The target was a DprA winged helix domain-containing protein from the Terrabacteria group, possibly a single domain of it. Its site spanned helices and loops, mixing charged side chains with small nonpolar patches.

Target sequence: MYIMLTKCEFGWTEDEMKRVKEDWRAGVPIEETAAALERPALEVFLLIVDLCERGILKERKGSIYGDKAKCG

Starting antibody Fv: VH: EVKLQQSGAELVKPGASVKLSCTASGFTLTNANIHWVKQRPGQGLEWIGRIRTYYGDIKYDPKFQGKATITVDMYSNIAYLRLTSLTSEDTAVYYCGRFSQAGFGNLWGAGTTVTVSS VL: DIELTQSPSSVPVTLGESVSISCRSSTSLQYTPSYNLLYWFLQRPGQSPQLLIYYASNRASGVSDRFSGSGSGTDFTLRISRVEAGDFGVYYCLQDRSEPLTFGSGTKLEIK

The two are predicted to dock like this:
């Protein structure tokens, strides 16, 4: 039996979830959200997938890359 | 207790290199944003660069390209700043900082004084 | 690079007075409708910097409510009410909207 994602942490605080939702809707790249939260981008992506499956988030233009880059 | 402990003062000669350490306690550097900041005597703060440790993503201010090298040892839980070709302009206090989700720069080391003299 | 211009460069203050410190950015620091990526620090003599305000207006944990941040876009203000002895030092703003991160030149709060 193969069990995926055994090294991921799946717990999210309400503040973290609020930040992920706001950033996603605003077009922020998930790597920037991950850096701000000090969480792996993979874990942010998995949360977004879960929230999309629940109907809380929608697909967006730019997918994981978004359309708001930090200059630098 | 969560803290960043920085290595002790360094007295070095021009042209030498020095490697400063910043040891994390109470948390691991496996997924952390570690920043380095320079402050010359009586002067303001200058950002050197940062590492996002999960991917090893490093950025420097162009002014420090070639002067500074940022690394992390995940096993020892230590972030490092290496400075090369030291001159009197490098005499400063060097701080490390970790920025959490609650606010940028909310954990700072006490700083390491580097003095470059002949 | 984003330039941060702080004013004044120093301000003498009597204990118990209130004071405001300005930070002006060369470009907007707004990243999303929710965030302006500006921070305020206090560096007391001989100490490392201490975070006071993040995202322009949010007080860091353990910071007195005598400190308040305001502003958006390019113009930001730190207000210090009822100045106490522990408030003296140099105040810096910092932006994280664009790398390289840049600090303001500092505002020194001095006892009058």

Binder residues carry HC (heavy chain) or LC (light chain), numbered sequentially along each chain; unprefixed residues belong to the target. Each step modified the template, the best design so far. All structures and binding effects here were computed, not measured.

## Step 1

HC p.Tyr54Ile, LC p.Tyr55Leu and LC p.Asp96Trp replaced residues that, respectively, lay against Pro40, hydrogen-bonded to Arg19 and formed a salt bridge with Lys70. Predicted binding was far weaker. No reliable pose emerged, but losing polar partners for both basic residues was a plausible cause.

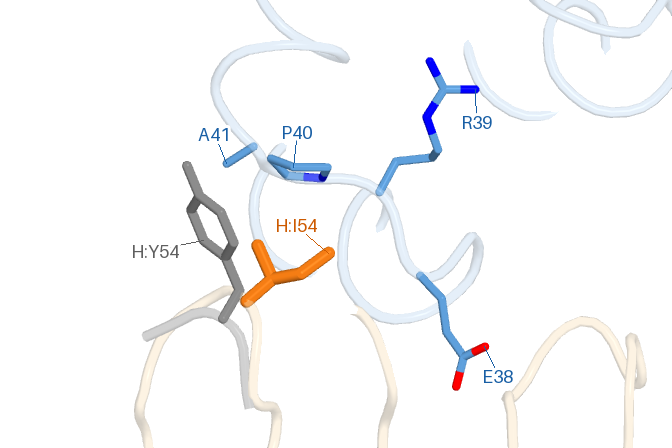
HC p.Tyr54Ile overlaid on the template pose near Pro40 and Ala41, with the old side chain gray, the new orange and target residues blue. These views use one predicted model apiece and draw its polar contacts as dashes; the text counts only contacts that most of the models share.

## Step 2

LC p.Tyr35Phe and LC p.Ser98Val changed residues that hydrogen-bonded to Arg19 and the Cys71 backbone, respectively. The variant scored below the template. Its placement was uncertain, though either missing hydroxyl might have mattered.

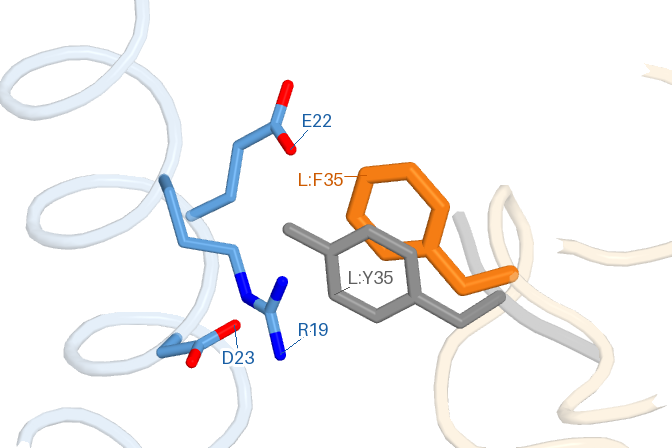
LC p.Tyr35Phe overlaid near Arg19, Glu22 and Asp23.

## Step 3

HC p.Gln101Asp altered a residue resting on Leu37, while LC p.Ser98Val again replaced the serine bonded to Cys71. Predicted affinity decreased sharply, leaving no dependable pose. A carboxylate beside nonpolar Leu37 may have been costly.

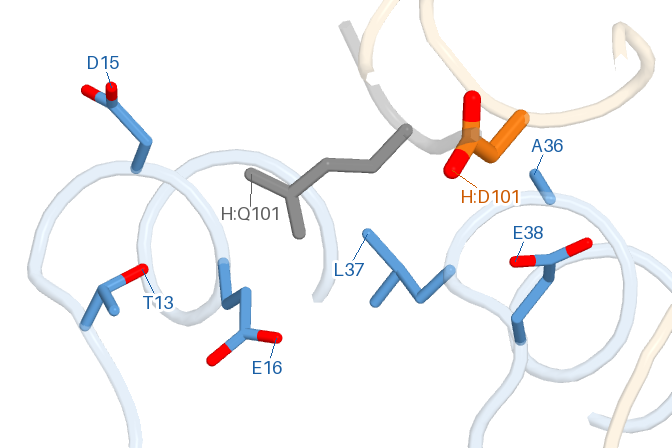
HC p.Gln101Asp overlaid near Asp15, Leu37 and Glu38.

## Step 4

HC p.Tyr55Val shortened a contact with Ala41, and HC p.Ser100Arg enlarged a residue grazing Ala36 and Glu38. The modelled interface deteriorated greatly. Without a trustworthy structure, lost packing and crowding by arginine both remained possible explanations.

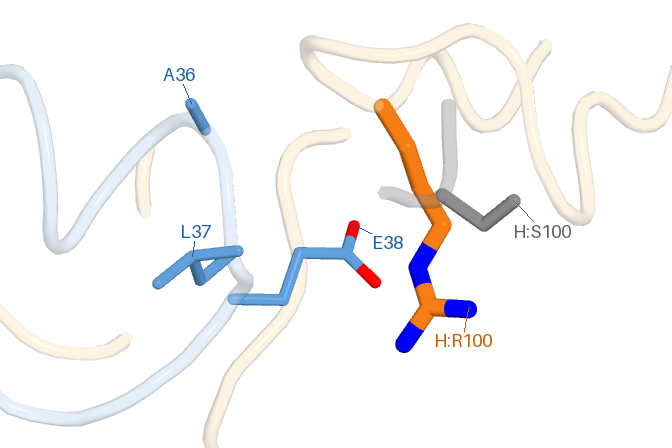
HC p.Ser100Arg overlaid near Ala36, Leu37 and Glu38.

## Step 5

HC p.Arg52Leu replaced an arginine that paired with Glu32 and touched Ala35; LC p.Arg97Leu replaced one skimming Ala69, Lys70 and Cys71. Together they were predicted to diminish binding. The pose was unresolved, and neither swap could be blamed alone.

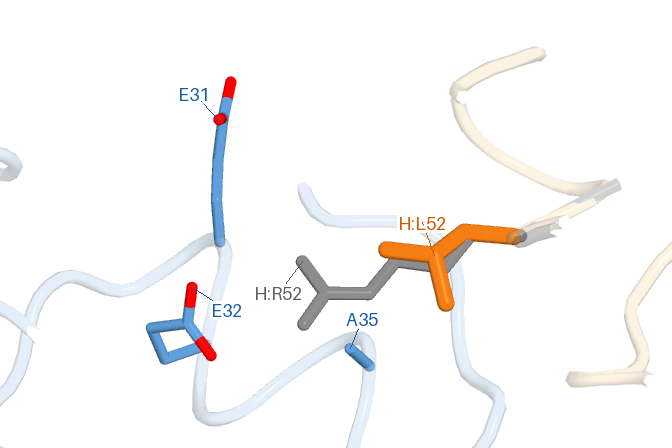
HC p.Arg52Leu overlaid near Glu31, Glu32 and Ala35.

## Step 6

This step combined HC p.Asn31His, HC p.Arg52Ser and LC p.Tyr35Arg, whose original residues engaged the Glu38 backbone, Glu32 and Arg19, respectively. It scored far below the template. New contacts were uncertain, but placing arginine beside Arg19 may have caused repulsion.

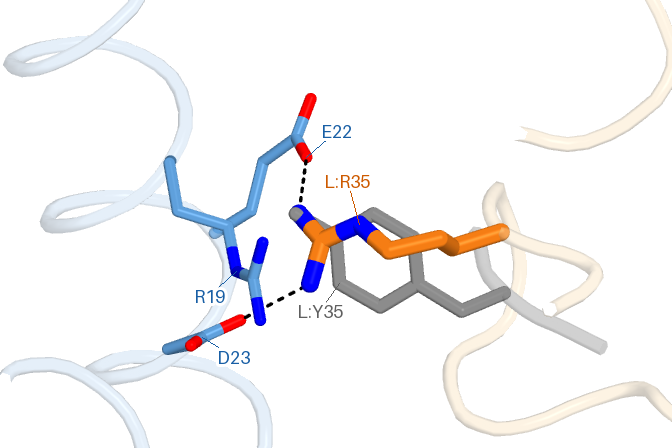
LC p.Tyr35Arg with Arg19, Glu22 and Asp23.

## Step 7

HC p.Asn31Gln lengthened a side chain that hydrogen-bonded to the Glu38 backbone and lay against Glu38 and Arg39. Predicted binding was much weaker, with no settled pose. Since glutamine kept the amide, its extra reach or flexibility probably fitted this loop poorly.

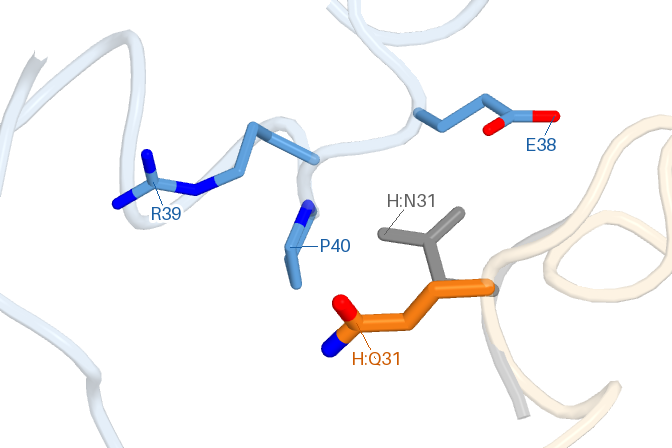
HC p.Asn31Gln with Glu38, Arg39 and Pro40.

## Step 8

HC p.Asn33Tyr came with LC p.Thr32Lys. The asparagine had bonded to the Ala35 backbone and, through its own backbone, to Glu38; the threonine had touched Ala26. Predicted affinity decreased steeply. The complex could not be modelled reliably, though both swaps added bulk that might have obstructed it.

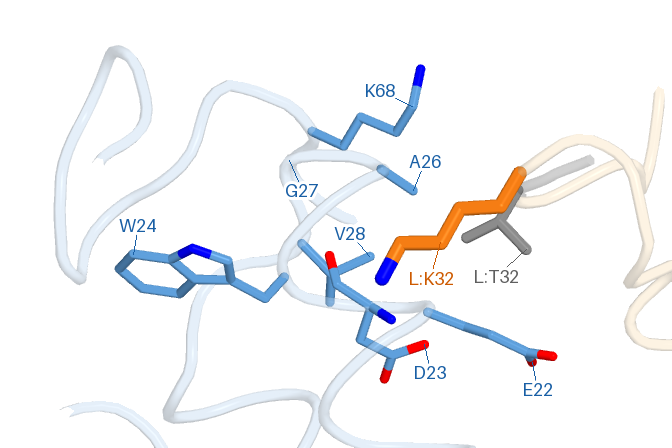
LC p.Thr32Lys overlaid near Glu22, Ala26 and Lys68.

## Step 9

LC p.Arg97Phe changed a residue in only faint contact with Ala69, Lys70 and Cys71. The modelled interface deteriorated severely, and no credible pose remained. Those marginal contacts did not explain so large an effect.

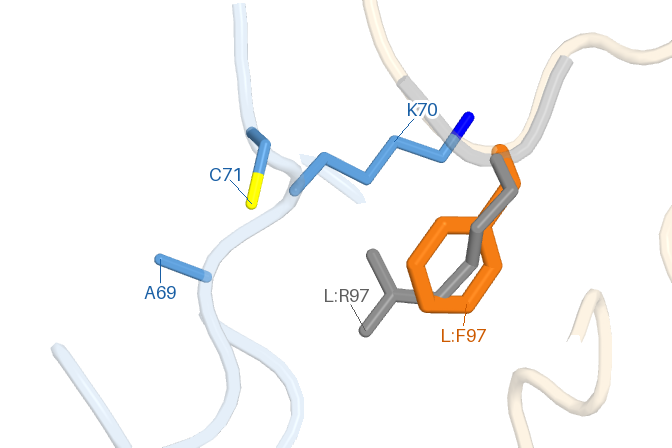
LC p.Arg97Phe overlaid near Ala69, Lys70 and Cys71.

## Step 10

HC p.Asn33Pro, HC p.Tyr54Val and LC p.Glu99Asn altered, in turn, the partner of Ala35 and Glu38, the ring against Pro40 and a residue brushing Cys71. Predicted binding was weaker. The geometry was unclear, but proline, lacking both a side-chain amide and a backbone NH, may have disrupted hydrogen bonding.

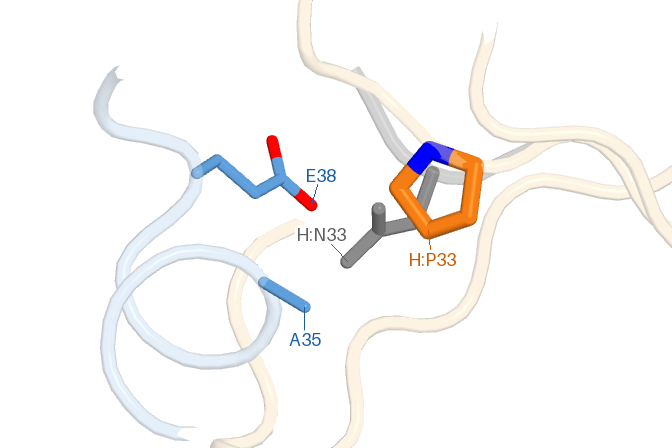
HC p.Asn33Pro with Ala35 and Glu38.

## Step 11

HC p.Asn33Tyr now appeared alone, replacing the asparagine bonded to Ala35 and Glu38. It scored far below the template, still the starting design. No firm pose resulted, but this swap sufficed for a large loss without its step 8 companion, perhaps because a ring could not fit so near the target backbone.

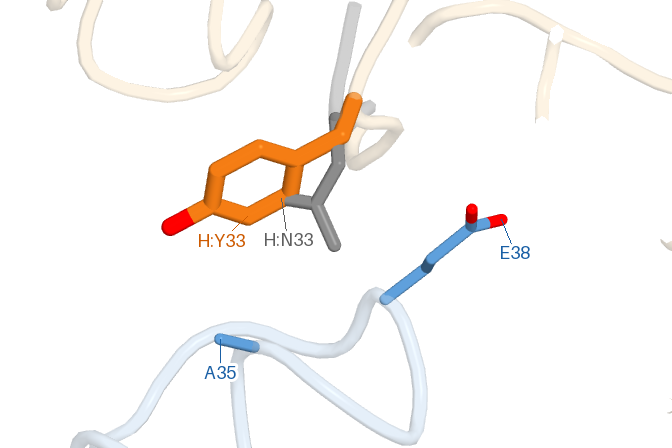
HC p.Asn33Tyr with Ala35 and Glu38.

## Step 12

LC p.Glu99Leu replaced an acidic residue that scarcely reached Cys71. Predicted affinity increased, and this variant became the template. The leucine rested on Gly72 and shared a backbone hydrogen bond with Cys71, while LC Arg97 gained one with Gly72. Exchanging charge for a nonpolar side chain probably let the loop settle against the target's C-terminal tail.

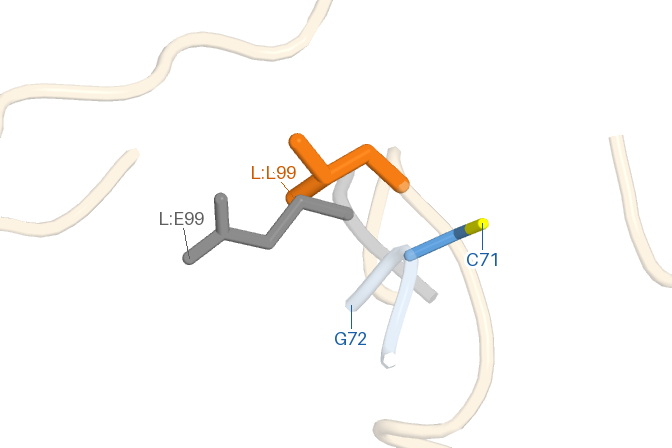
LC p.Glu99Leu with Cys71 and Gly72.

## Step 13

HC p.Asn31His, HC p.Phe104Thr and LC p.Ser98Gly came together. In this template the asparagine lay against Glu38, the phenylalanine grazed Leu37, and the serine only brushed Cys71 and Gly72. The modelled interface improved, and all three swaps were carried forward.

HC His31 now met Pro40, HC Thr104 hydrogen-bonded to Glu38, and LC Gly98 hardly contacted Gly72. HC Ala102 gained a backbone bond with Ala36, although LC Tyr31 and LC Tyr35 lost hydrogen bonds to Lys68 and Arg19. Better engagement around Glu38 may have outweighed those losses, but no swap was isolated.

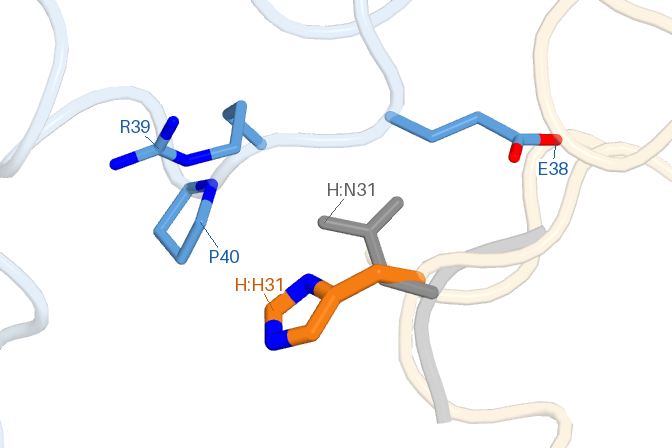
HC p.Asn31His with Glu38, Arg39 and Pro40.

## Step 14

LC p.Tyr55Asn replaced a tyrosine hydrogen-bonded to Arg19. The swap was predicted to diminish binding and was dropped. Asparagine made no lasting target contact, probably being too short, and HC Ser100 and HC Ala102 lost their bonds to the Ala36 backbone.

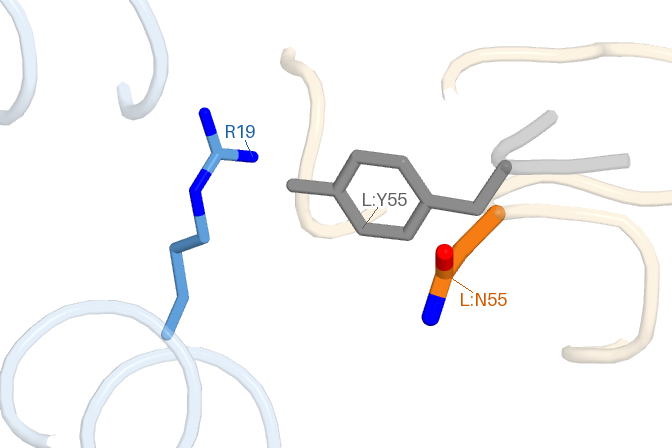
LC p.Tyr55Asn with Arg19.

## Step 15

HC p.His31Asn restored the original residue at a Pro40 contact, while HC p.Arg52Phe replaced the arginine that paired with Glu32 and touched Ala35. Predicted binding was stronger, so both entered the template.

HC Asn31 stayed on Pro40, and HC Phe52 covered Ala34, Ala35 and Glu38. New hydrogen bonds linked HC Asn33 to Glu38, LC Tyr31 to Glu32 and LC Ser34 to Lys18, while a few other contacts lapsed. A broad ring plausibly suited the alanine patch better than leucine or serine had, though none was tested alone.

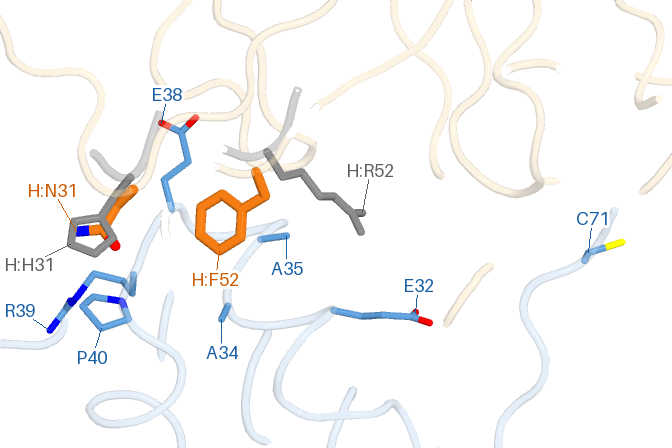
HC p.Arg52Phe and HC p.His31Asn with Glu32, Ala34, Ala35, Glu38 and Pro40.

## Step 16

HC p.Asn31Val changed the Pro40 contact again, and HC p.Arg98Asn replaced the salt-bridge partner of Glu38. The pair scored below the template. Valine touched Glu38, Arg39 and Pro40, while HC Asn98 hydrogen-bonded to Glu38. The added packing may not have repaid the lost charge pairing.

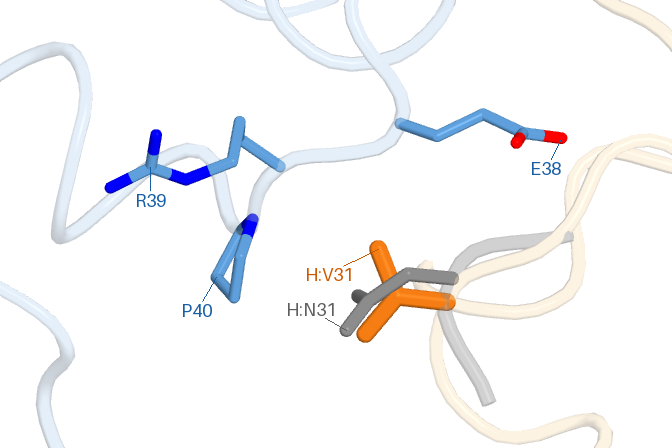
HC p.Asn31Val with Glu38, Arg39 and Pro40.

## Step 17

HC p.Phe99Trp enlarged a residue that only just reached Glu38. Predicted affinity was essentially unchanged, and the template was retained. Tryptophan remained equally peripheral, which probably explained the tolerance; elsewhere, HC Ser100 regained its Ala36 bond and LC Arg97 lost packing against Cys71.

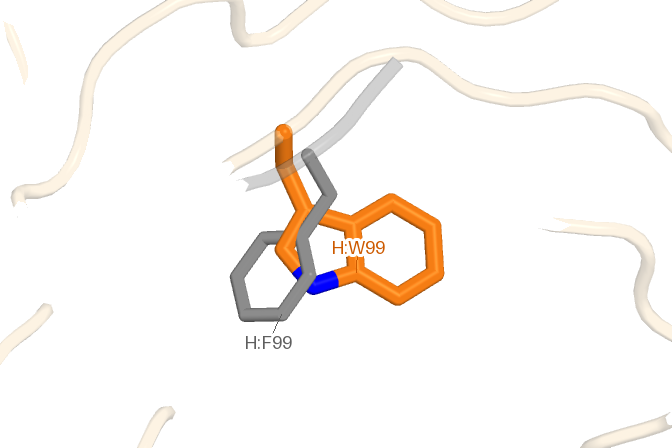
HC p.Phe99Trp, with no target residue near enough to draw.

## Step 18

HC p.Phe52Ser removed the ring covering Ala34, Ala35 and Glu38. Alongside it, LC p.Tyr35Arg replaced a tyrosine that lay along Lys18, Arg19 and Glu22 and bonded to the Arg19 backbone. The modelled interface deteriorated greatly. No reliable pose was available, but lost packing and like-charge repulsion were reasonable suspects.

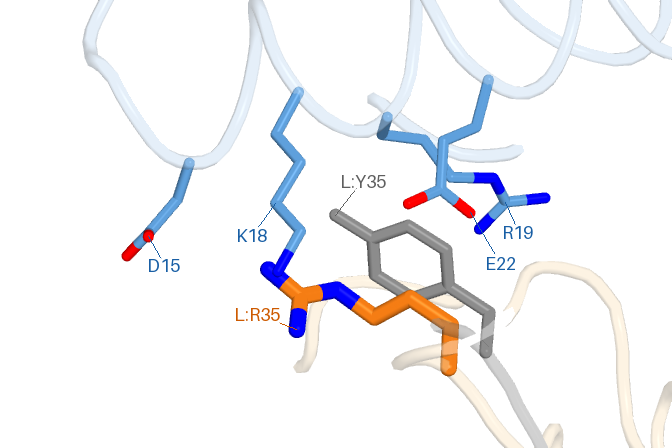
LC p.Tyr35Arg overlaid near Lys18, Arg19 and Glu22.

## What the predictions favored

The best design came from step 15 and carried HC p.Arg52Phe, HC p.Phe104Thr, LC p.Ser98Gly and LC p.Glu99Leu. Its predicted binding was far stronger than the starting design's, with moderate confidence in the modelled interface.

Final sequence: VH: EVKLQQSGAELVKPGASVKLSCTASGFTLTNANIHWVKQRPGQGLEWIGRIFTYYGDIKYDPKFQGKATITVDMYSNIAYLRLTSLTSEDTAVYYCGRFSQAGTGNLWGAGTTVTVSS VL: DIELTQSPSSVPVTLGESVSISCRSSTSLQYTPSYNLLYWFLQRPGQSPQLLIYYASNRASGVSDRFSGSGSGTDFTLRISRVEAGDFGVYYCLQDRGLPLTFGSGTKLEIK

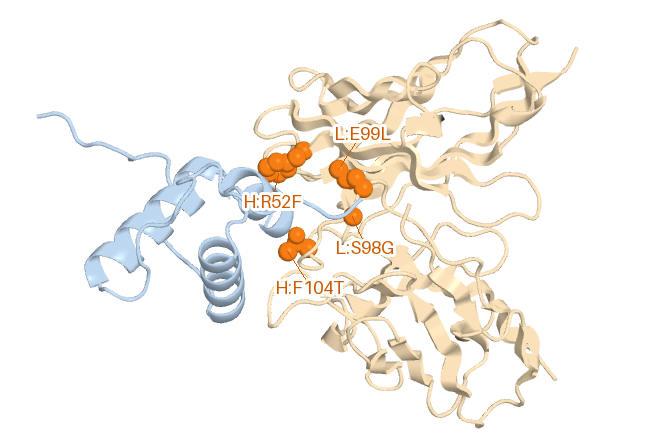
The final complex, with the target pale blue, the binder pale orange and side chains differing from the start as orange spheres.

The predictions favored surrounding Glu38 with a positive charge, HC Arg98, and compact hydrogen-bonding partners, HC Asn33 and HC Thr104. Aromatic rings suited the neighboring nonpolar surface, with HC Phe52 over Ala34 and Ala35, and HC Tyr54 joining HC Asn31 on Pro40. On the light chain, they favored tyrosines at LC 35 and LC 55 beside Arg19, acidic LC Asp96 against Lys70, and nonpolar LC Leu99 along the tail.

The clearest things to avoid, each tested alone, were glutamine at HC 31, tyrosine at HC 33, asparagine at LC 55 and phenylalanine at LC 97. Combined swaps also argued, less directly, against placing positive charge beside Arg19 or giving up the salt bridge to Glu38.